# A two-helix minibinder against lambda head protein D: design review

## The starting complex

The target is the head decoration protein D of bacteriophage lambda, which helps stabilize the phage capsid. The sequence used here is:

Target: MTTFTEVPRAGAFLLSEGNGSISREKITVVAGDVMPAGQVLGKITASGKLTAYNNAATDGSEAAVGILYGPLEASTDDRIAVAIVRVAEVEEAALTGFDEAARADLAAWLVICR

The binder is a minibinder of 64 residues, and it begins as:

Starting design: GKPPISPKEWMKMFEKNFPEIMKEMEKLKSPEEKKEFKEMIERLFRAFMEQLREDVEKEKRKNQ

Here is the predicted structure of the unmutated complex.
Amino acid sequence: MTTFTEVPRAGAFLLSEGNGSISREKITVVAGDVMPAGQVLGKITASGKLTAYNNAATDGSEAAVGILYGPLEASTDDRIAVAIVRVAEVEEAALTGFDEAARADLAAWLVICR
Amino acid sequence: GKPPISPKEWMKMFEKNFPEIMKEMEKLKSPEEKKEFKEMIERLFRAFMEQLREDVEKEKRKNQ
């Protein structure tokens, strides 16, 4: 076998989404390390920027608000990216950083993890 | 870490989020697209409620 599924391709986690671009939104991800497609994201309340969802955070990113659509390279600058933020079904086994709390948070935006 | 939000808390958050979700429907141009969007909303809501039922049933089996 010459292909690997351990590095998810853009949108591989999506089972369904709303018409056109309804489920997707252009967002800003803070400077930092590489993130794979399928990374669960939280929003830093003070800046409105997204970062890796962290259940133990206290800056707002302890609440899951979206899922990174495509991979992001590491950068010392904030990064423009696309995220799934509403009205979608996703394969939970394909997500990074997923936990039961994130499942409930995302469901409040009708992002259903199966 | 932080536990999952309760069903009551979830419904409160969903009610808060729902107008923003429905605002996206206004971006759709055709009645057919709007109908499909509404049908998807209903399907996803039903899917979540089914997941909640299944989680409750699994918890009952574990506690027996």

No binding has been measured for any sequence here: structures and rankings alike come out of computation, and "the score" means a predicted ranking.

The binder is a pair of helices behind a short N-terminal loop. In the starting model, the loop lies by the target's E100, A101 and A104. Helix 1 runs along the target's A107, A108, W109 and L110, with binder residue E24 reaching R86. Helix 2 covers the target's strands, where binder residues F37, M40, L44 and F48 meet a largely nonpolar surface around V87 and I112. Polar contacts frame this core: N17 bonds to the backbone of A108, R43 pairs with E89, and Q51 bonds to the backbone of C113.

Each mutant below is compared with the parent sequence, meaning the best design so far.

## Around W109 and the S16–E17 strand

The first mutant is N17I/M40L. It is far inferior to the parent sequence by the score. In the parent, N17 on helix 1 hydrogen-bonds to the backbone of A108 and rests on W109, while M40 on helix 2 covers S16, E17 and V87. The mutant has no reliable predicted pose, so its new contacts cannot be read. Isoleucine cannot replace the side-chain hydrogen bond, which may be part of the problem, but the two mutations are not separated.

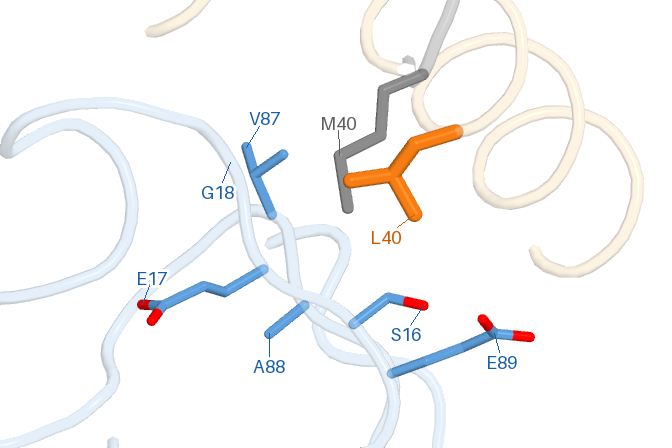
Binder mutation M40L beside target residues S16, E17, G18, V87, A88 and E89, with the old side chain gray, the new one orange and the target blue. Each close-up shows one of several predicted models, with close polar atoms joined by dashes; the description keeps to bonds found in a majority of the models.

Next comes P4L/N17I, again far inferior by the score. P4 in the loop loses its contact with E100 and A101, and L4 finds no lasting replacement. I17 still lies against W109 but no longer bonds to A108, and the backbone bond from K2 to N55 also disappears. Contact with W109 alone probably does not make up for the lost polar contacts, though either mutation could be responsible.

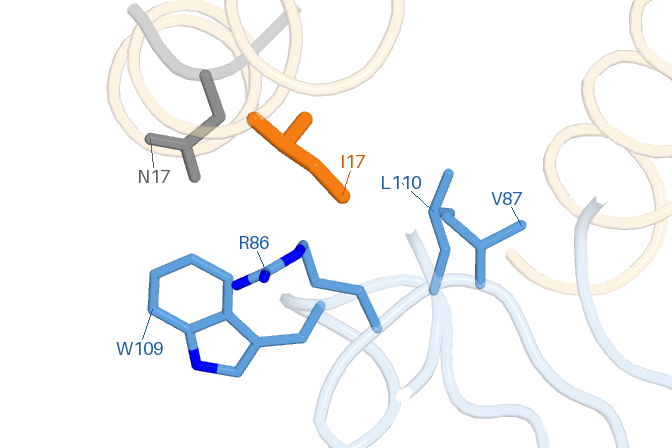
Binder mutation N17I near target residues R86, V87, W109 and L110, with the old binder laid onto the new pose.

## Helix 2 over V87, E89 and C113

F37M/R43W/Q51L changes three helix 2 positions and is inferior by the score. M37 keeps I22 and gains G18 and N19, but gives up V87. W43 rests on E89, where R43 had made a salt bridge, and L51 has only marginal contact with I112 and C113 in place of the hydrogen bond to C113's backbone. A likely cost is the loss of two polar interactions, although the mutant cannot say which mutation matters most.

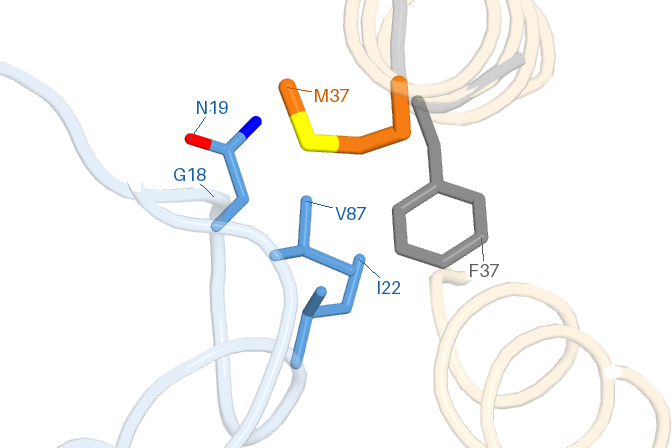
Binder mutation F37M beside target residues G18, N19, I22 and V87.

The I21E/L44V mutant is far inferior by the score. I21 on helix 1 sits against W109 and L110; L44 on helix 2 touches V87, A88, E89, L110 and I112. No dependable pose is predicted for the mutant. Both mutations plausibly weaken nonpolar packing, one by adding a charge and the other by shortening the side chain, but their effects are not separated.

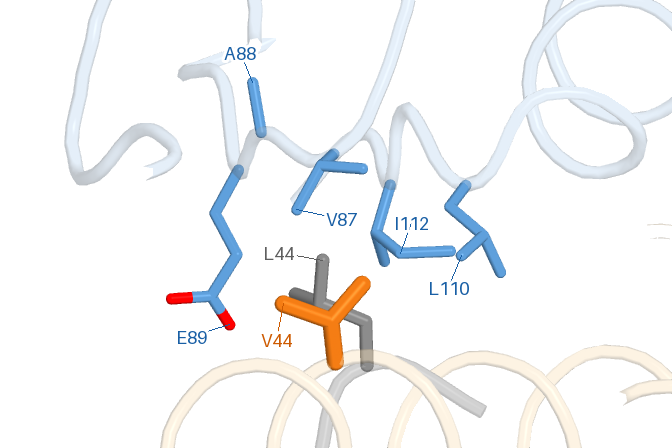
Binder mutation L44V beside target residues V87, A88, E89, L110 and I112.

## The D105 edge and the N-terminal loop

M13R is a single mutation on helix 1, and it is level with the parent sequence by the score. M13 lies against A108; R13 instead forms a salt bridge with the acidic D105. The opposite charges suit each other, and this gain may roughly balance the lost nonpolar contact. The parent sequence is kept.

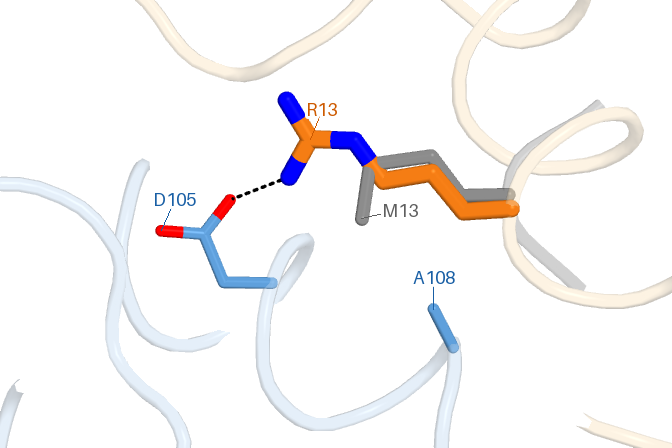
Binder mutation M13R beside target residues D105 and A108.

K2L, in the loop, is superior by the score and becomes the parent sequence. The result is surprising on its face: K2's salt bridge with D105 and its backbone bond to N55 both vanish, and L2 makes no lasting contact. Nearby, W10 moves its hydrogen bond from the backbone of A107 to that of A104 and also packs there, while M13 now touches D105. These shifts do not clearly explain the gain.

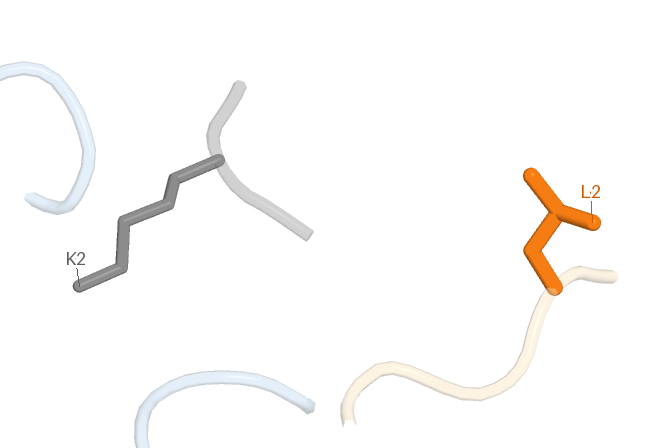
Binder mutation K2L, with the old binder laid onto the new pose and no target residue close enough to be drawn.

## Both helices and the A104–A108 helix

N17V/E24Y/M40S is far inferior by the score. Before the change, N17 bonds to A108's backbone, E24 forms a salt bridge with R86, and M40 covers S16, E17, G18 and V87. The mutant's pose is too uncertain to interpret. The combination removes a polar side chain, a charge and a large nonpolar side chain at once, a plausible but unseparated set of losses.

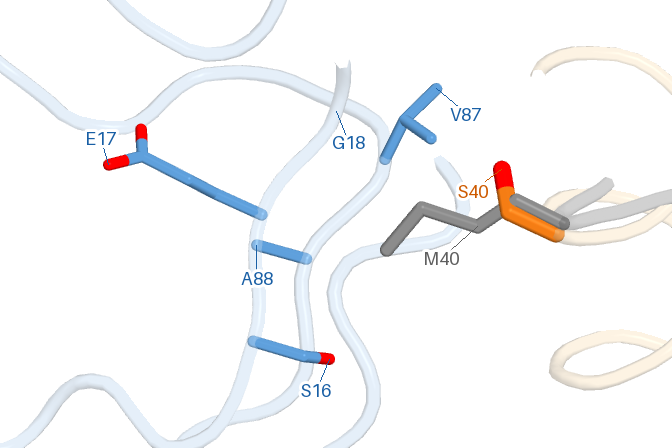
Binder mutation M40S beside target residues S16, E17, G18, V87 and A88, with the variant laid onto the earlier design's pose.

P4A/F37M/F48N is inferior by the score. Position 4 has no lasting target contact before or after. M37 again exchanges V87 for G18 and N19 while keeping I22. N48 retains I112 but loses the R103 and A107 contacts made by F48, and W10 lets go of A104. E20 gains a salt bridge with R86 but also comes near the target's E25, a like charge. Small, polar asparagine is probably a poor stand-in for phenylalanine here, though F37M may contribute.

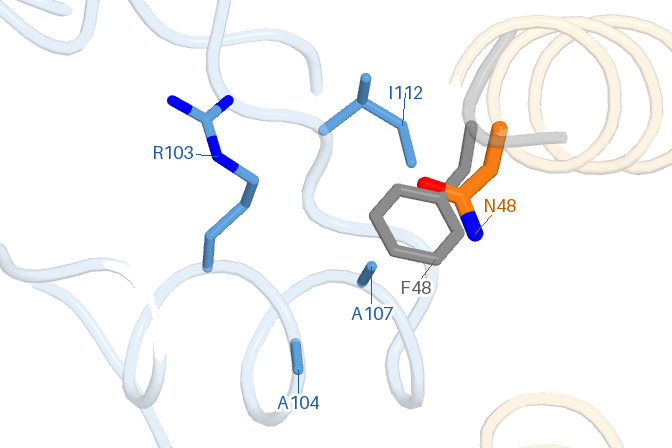
Binder mutation F48N beside target residues R103, A104, A107 and I112.

P4Y/M13Y puts tyrosine at two positions and is far inferior by the score. P4 has no steady partner in the parent sequence, while M13 packs on D105 and A108. With no trustworthy pose for the mutant, the contacts do not explain the result. Tyrosine's bulk may be hard to fit at one or both sites.

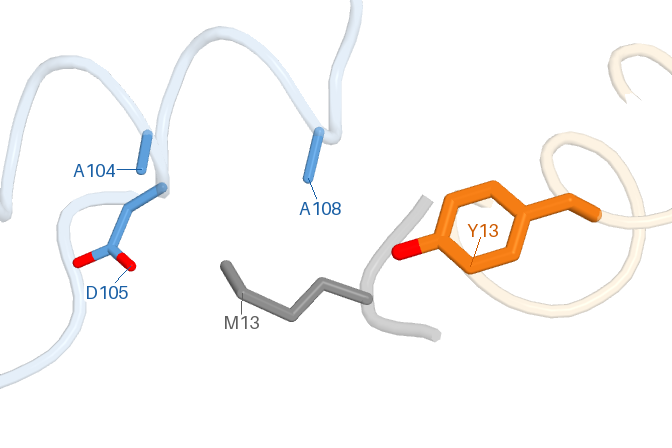
Binder mutation M13Y beside target residues A104, D105 and A108, with the variant laid onto the earlier design's pose.

W10R/I41F/K62A is superior by the score, and all three mutations enter the parent sequence. R10 keeps A104 but gives up W10's hydrogen bond and its packing on A107 and A108. F41 stays on L110, as I41 did, and position 62 touches nothing steadily in either version. Elsewhere, L2 regains the backbone bond to N55, P4 meets A101 and A47 reaches I112, while M13 loses its contacts. The larger, aromatic F41 may cover L110 better, but the gain belongs to the trio.

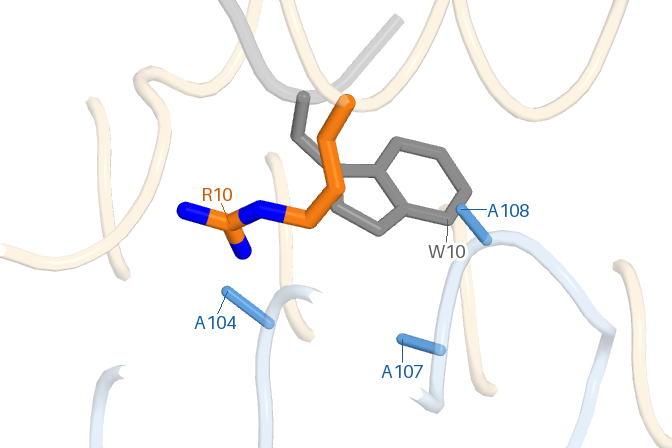
Binder mutation W10R beside target residues A104, A107 and A108.

## The middle of helix 2 and the loop between helices

M40F is level with the parent sequence by the score. F40 keeps M40's contacts with S16, E17 and V87 and adds G18. A large nonpolar side chain is retained, which fits the lack of change. The mutation is not carried forward.

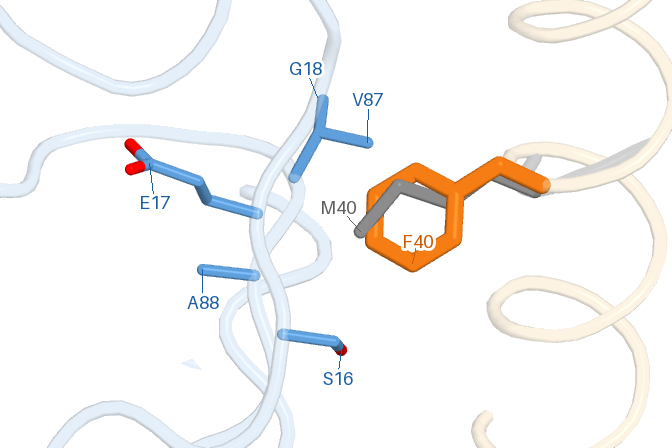
Binder mutation M40F beside target residues S16, E17, G18, V87 and A88.

R43Q/L44Y comes out about even by the score. Q43 loses the salt bridge with E89 and finds no steady partner. Y44 gives up I112 but holds V87, A88, E89 and L110, and adds hydrogen bonds to S16 and to the backbone of E17. Those new polar contacts may offset the lost charge pair; the parent sequence stands.

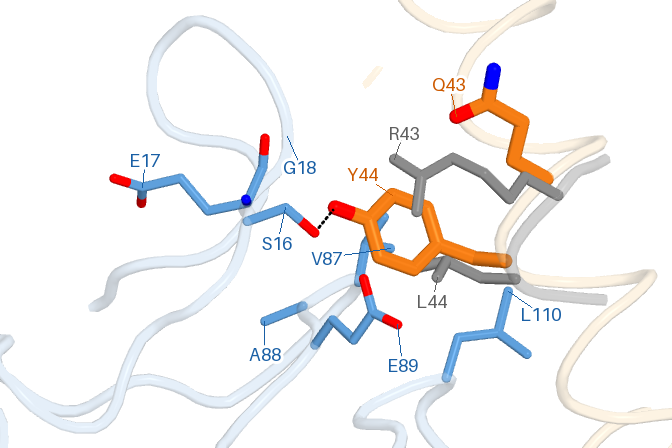
Binder mutations R43Q and L44Y beside target residues S16, E17, G18, V87, A88, E89 and L110.

For E20D/L28V, the score shows no real difference from the parent sequence, which remains in place. D20 still rests on W109, and V28, in the loop between the helices, still covers I22. Both mutations preserve chemical character, one acidic and the other nonpolar, which plausibly explains the small effect.

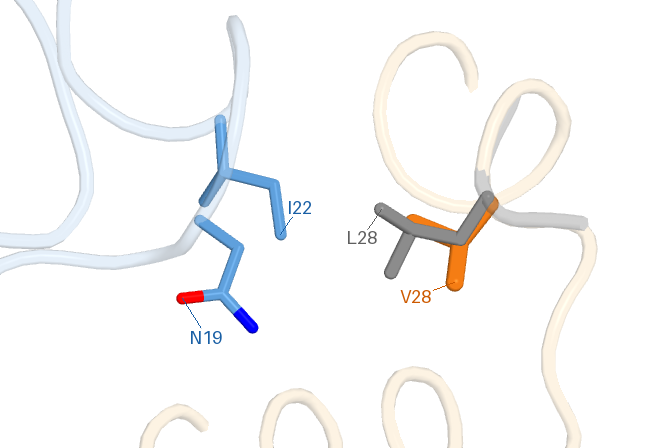
Binder mutation L28V beside target residues N19 and I22.

N17I/L28N/K58R is far inferior by the score. I17 packs on A108 and W109 but lacks N17's hydrogen bond to A108's backbone. N28 leaves I22, though K29 moves onto it, and position 58 has no steady contact either way. Losing the polar bond at 17 and the nonpolar contact at 28 may both hurt; this mutant cannot apportion the cost.

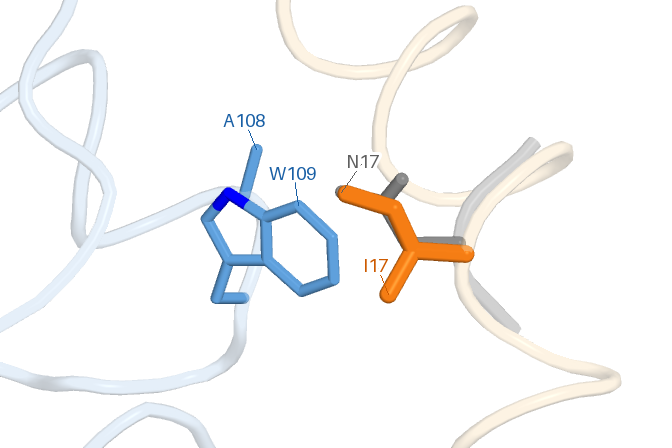
Binder mutation N17I beside target residues A108 and W109.

## From R86 to the G18 turn

E24L/M40Y is superior by the score, and both mutations join the parent sequence. L24 still packs on I22 and R86 but loses E24's salt bridge with R86 and hydrogen bond to S21; E20 now pairs with R86 instead. Y40 covers S16, E17, G18 and V87 and adds hydrogen bonds to S16 and to the backbone of S16 and E17. Tyrosine's mix of aromatic surface and polar group suits this strand, a likely but not isolated source of the gain.

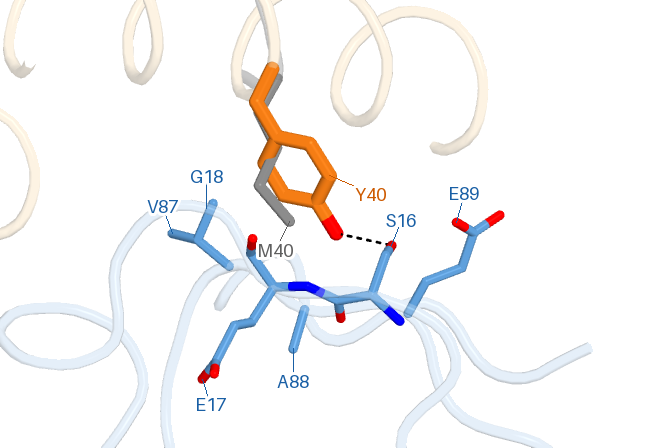
Binder mutation M40Y beside target residues S16, E17, G18, V87, A88 and E89.

L44D/F48Y, on helix 2, is far inferior by the score. L44 had covered V87, A88, E89 and I112, and F48 had covered A107 and L110. The mutant yields no pose worth reading. Aspartate brings a negative charge to a mostly nonpolar patch that also contains the acidic E89, a plausible cause, though F48Y is not tested alone.

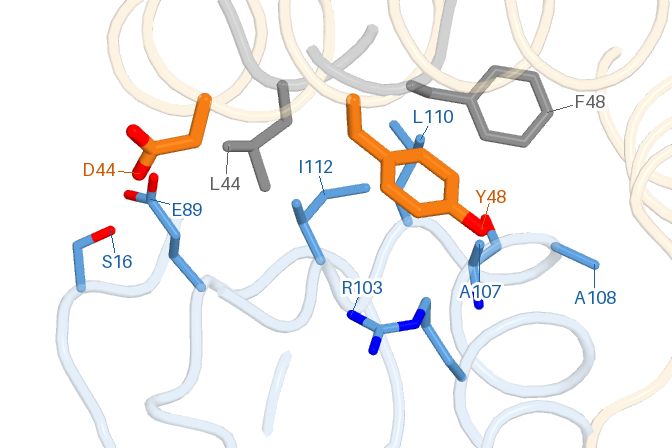
Binder mutations L44D and F48Y near target residues S16, E89, R103, A107, A108, L110 and I112, with the variant laid onto the earlier design's pose.

F37Q is level with the parent sequence by the score. Q37 loses V87 but keeps G18 and I22, while gaining contact with N19 and a hydrogen bond to its backbone. The new polar contact may compensate for the lost aromatic packing. F37 stays.

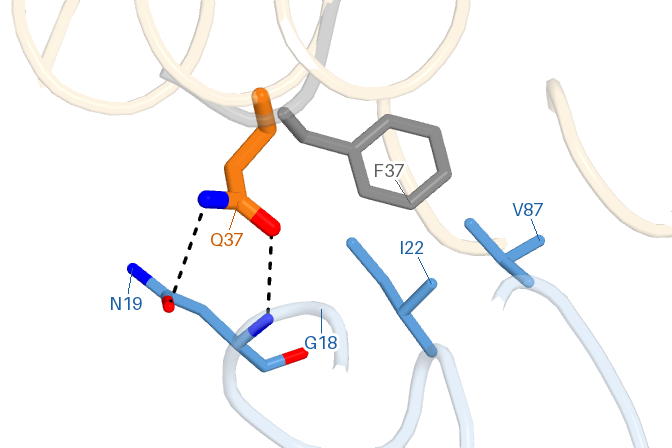
Binder mutation F37Q beside target residues G18, N19, I22 and V87.

## The final design

The best design is the E24L/M40Y mutant, which also carries K2L, W10R, I41F and K62A. It is far superior to the starting design by the score, and its predicted interface is confident.

Final design: GLPPISPKERMKMFEKNFPEIMKLMEKLKSPEEKKEFKEYFERLFRAFMEQLREDVEKEKRANQ

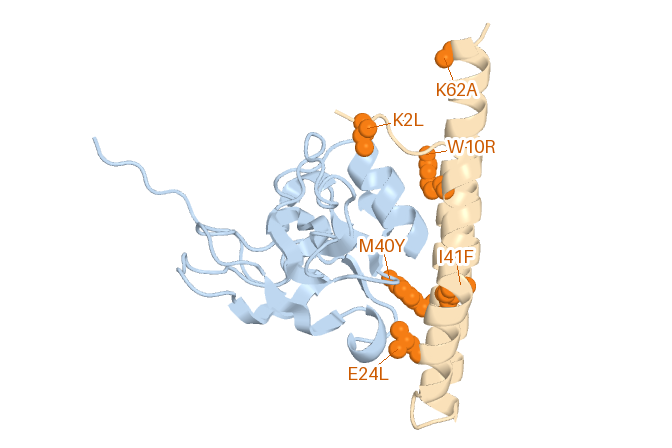
The whole final complex, with the target pale blue, the binder pale orange and the side chains that differ from the start shown as orange spheres.

## What this target wants from a binder

The predictions favor a nonpolar helix 2 core with polar contacts around it. At 44, leucine covers the strands around V87 and I112; valine and aspartate appear only in far inferior mutants, while tyrosine holds level alongside R43Q. At 48, phenylalanine is the safer choice, since asparagine and tyrosine both occur in losing combinations.

Position 40 favors a large side chain over S16, E17 and V87. Phenylalanine alone is neutral, and tyrosine, which adds hydrogen bonds, appears in a superior pair. Position 37 accepts phenylalanine or glutamine, while methionine occurs only in inferior combinations.

On helix 1, asparagine at 17 is worth keeping for its bond to A108's backbone: every mutant with isoleucine or valine there is far inferior, though none tests the position alone. R86 can be met by an acid at 20 with leucine at 24. Position 13 tolerates arginine facing D105.

Leucine at 2 is favored by a single-mutation test, even though its contacts do not explain why. Arginine at 10 and phenylalanine at 41 are supported only as part of a group. What to avoid, on present predictions, is losing N17's polar group, shrinking or charging position 44, and placing a small polar residue at 40 or 48. Single mutations at 17, 44 and 48 would settle the most doubt.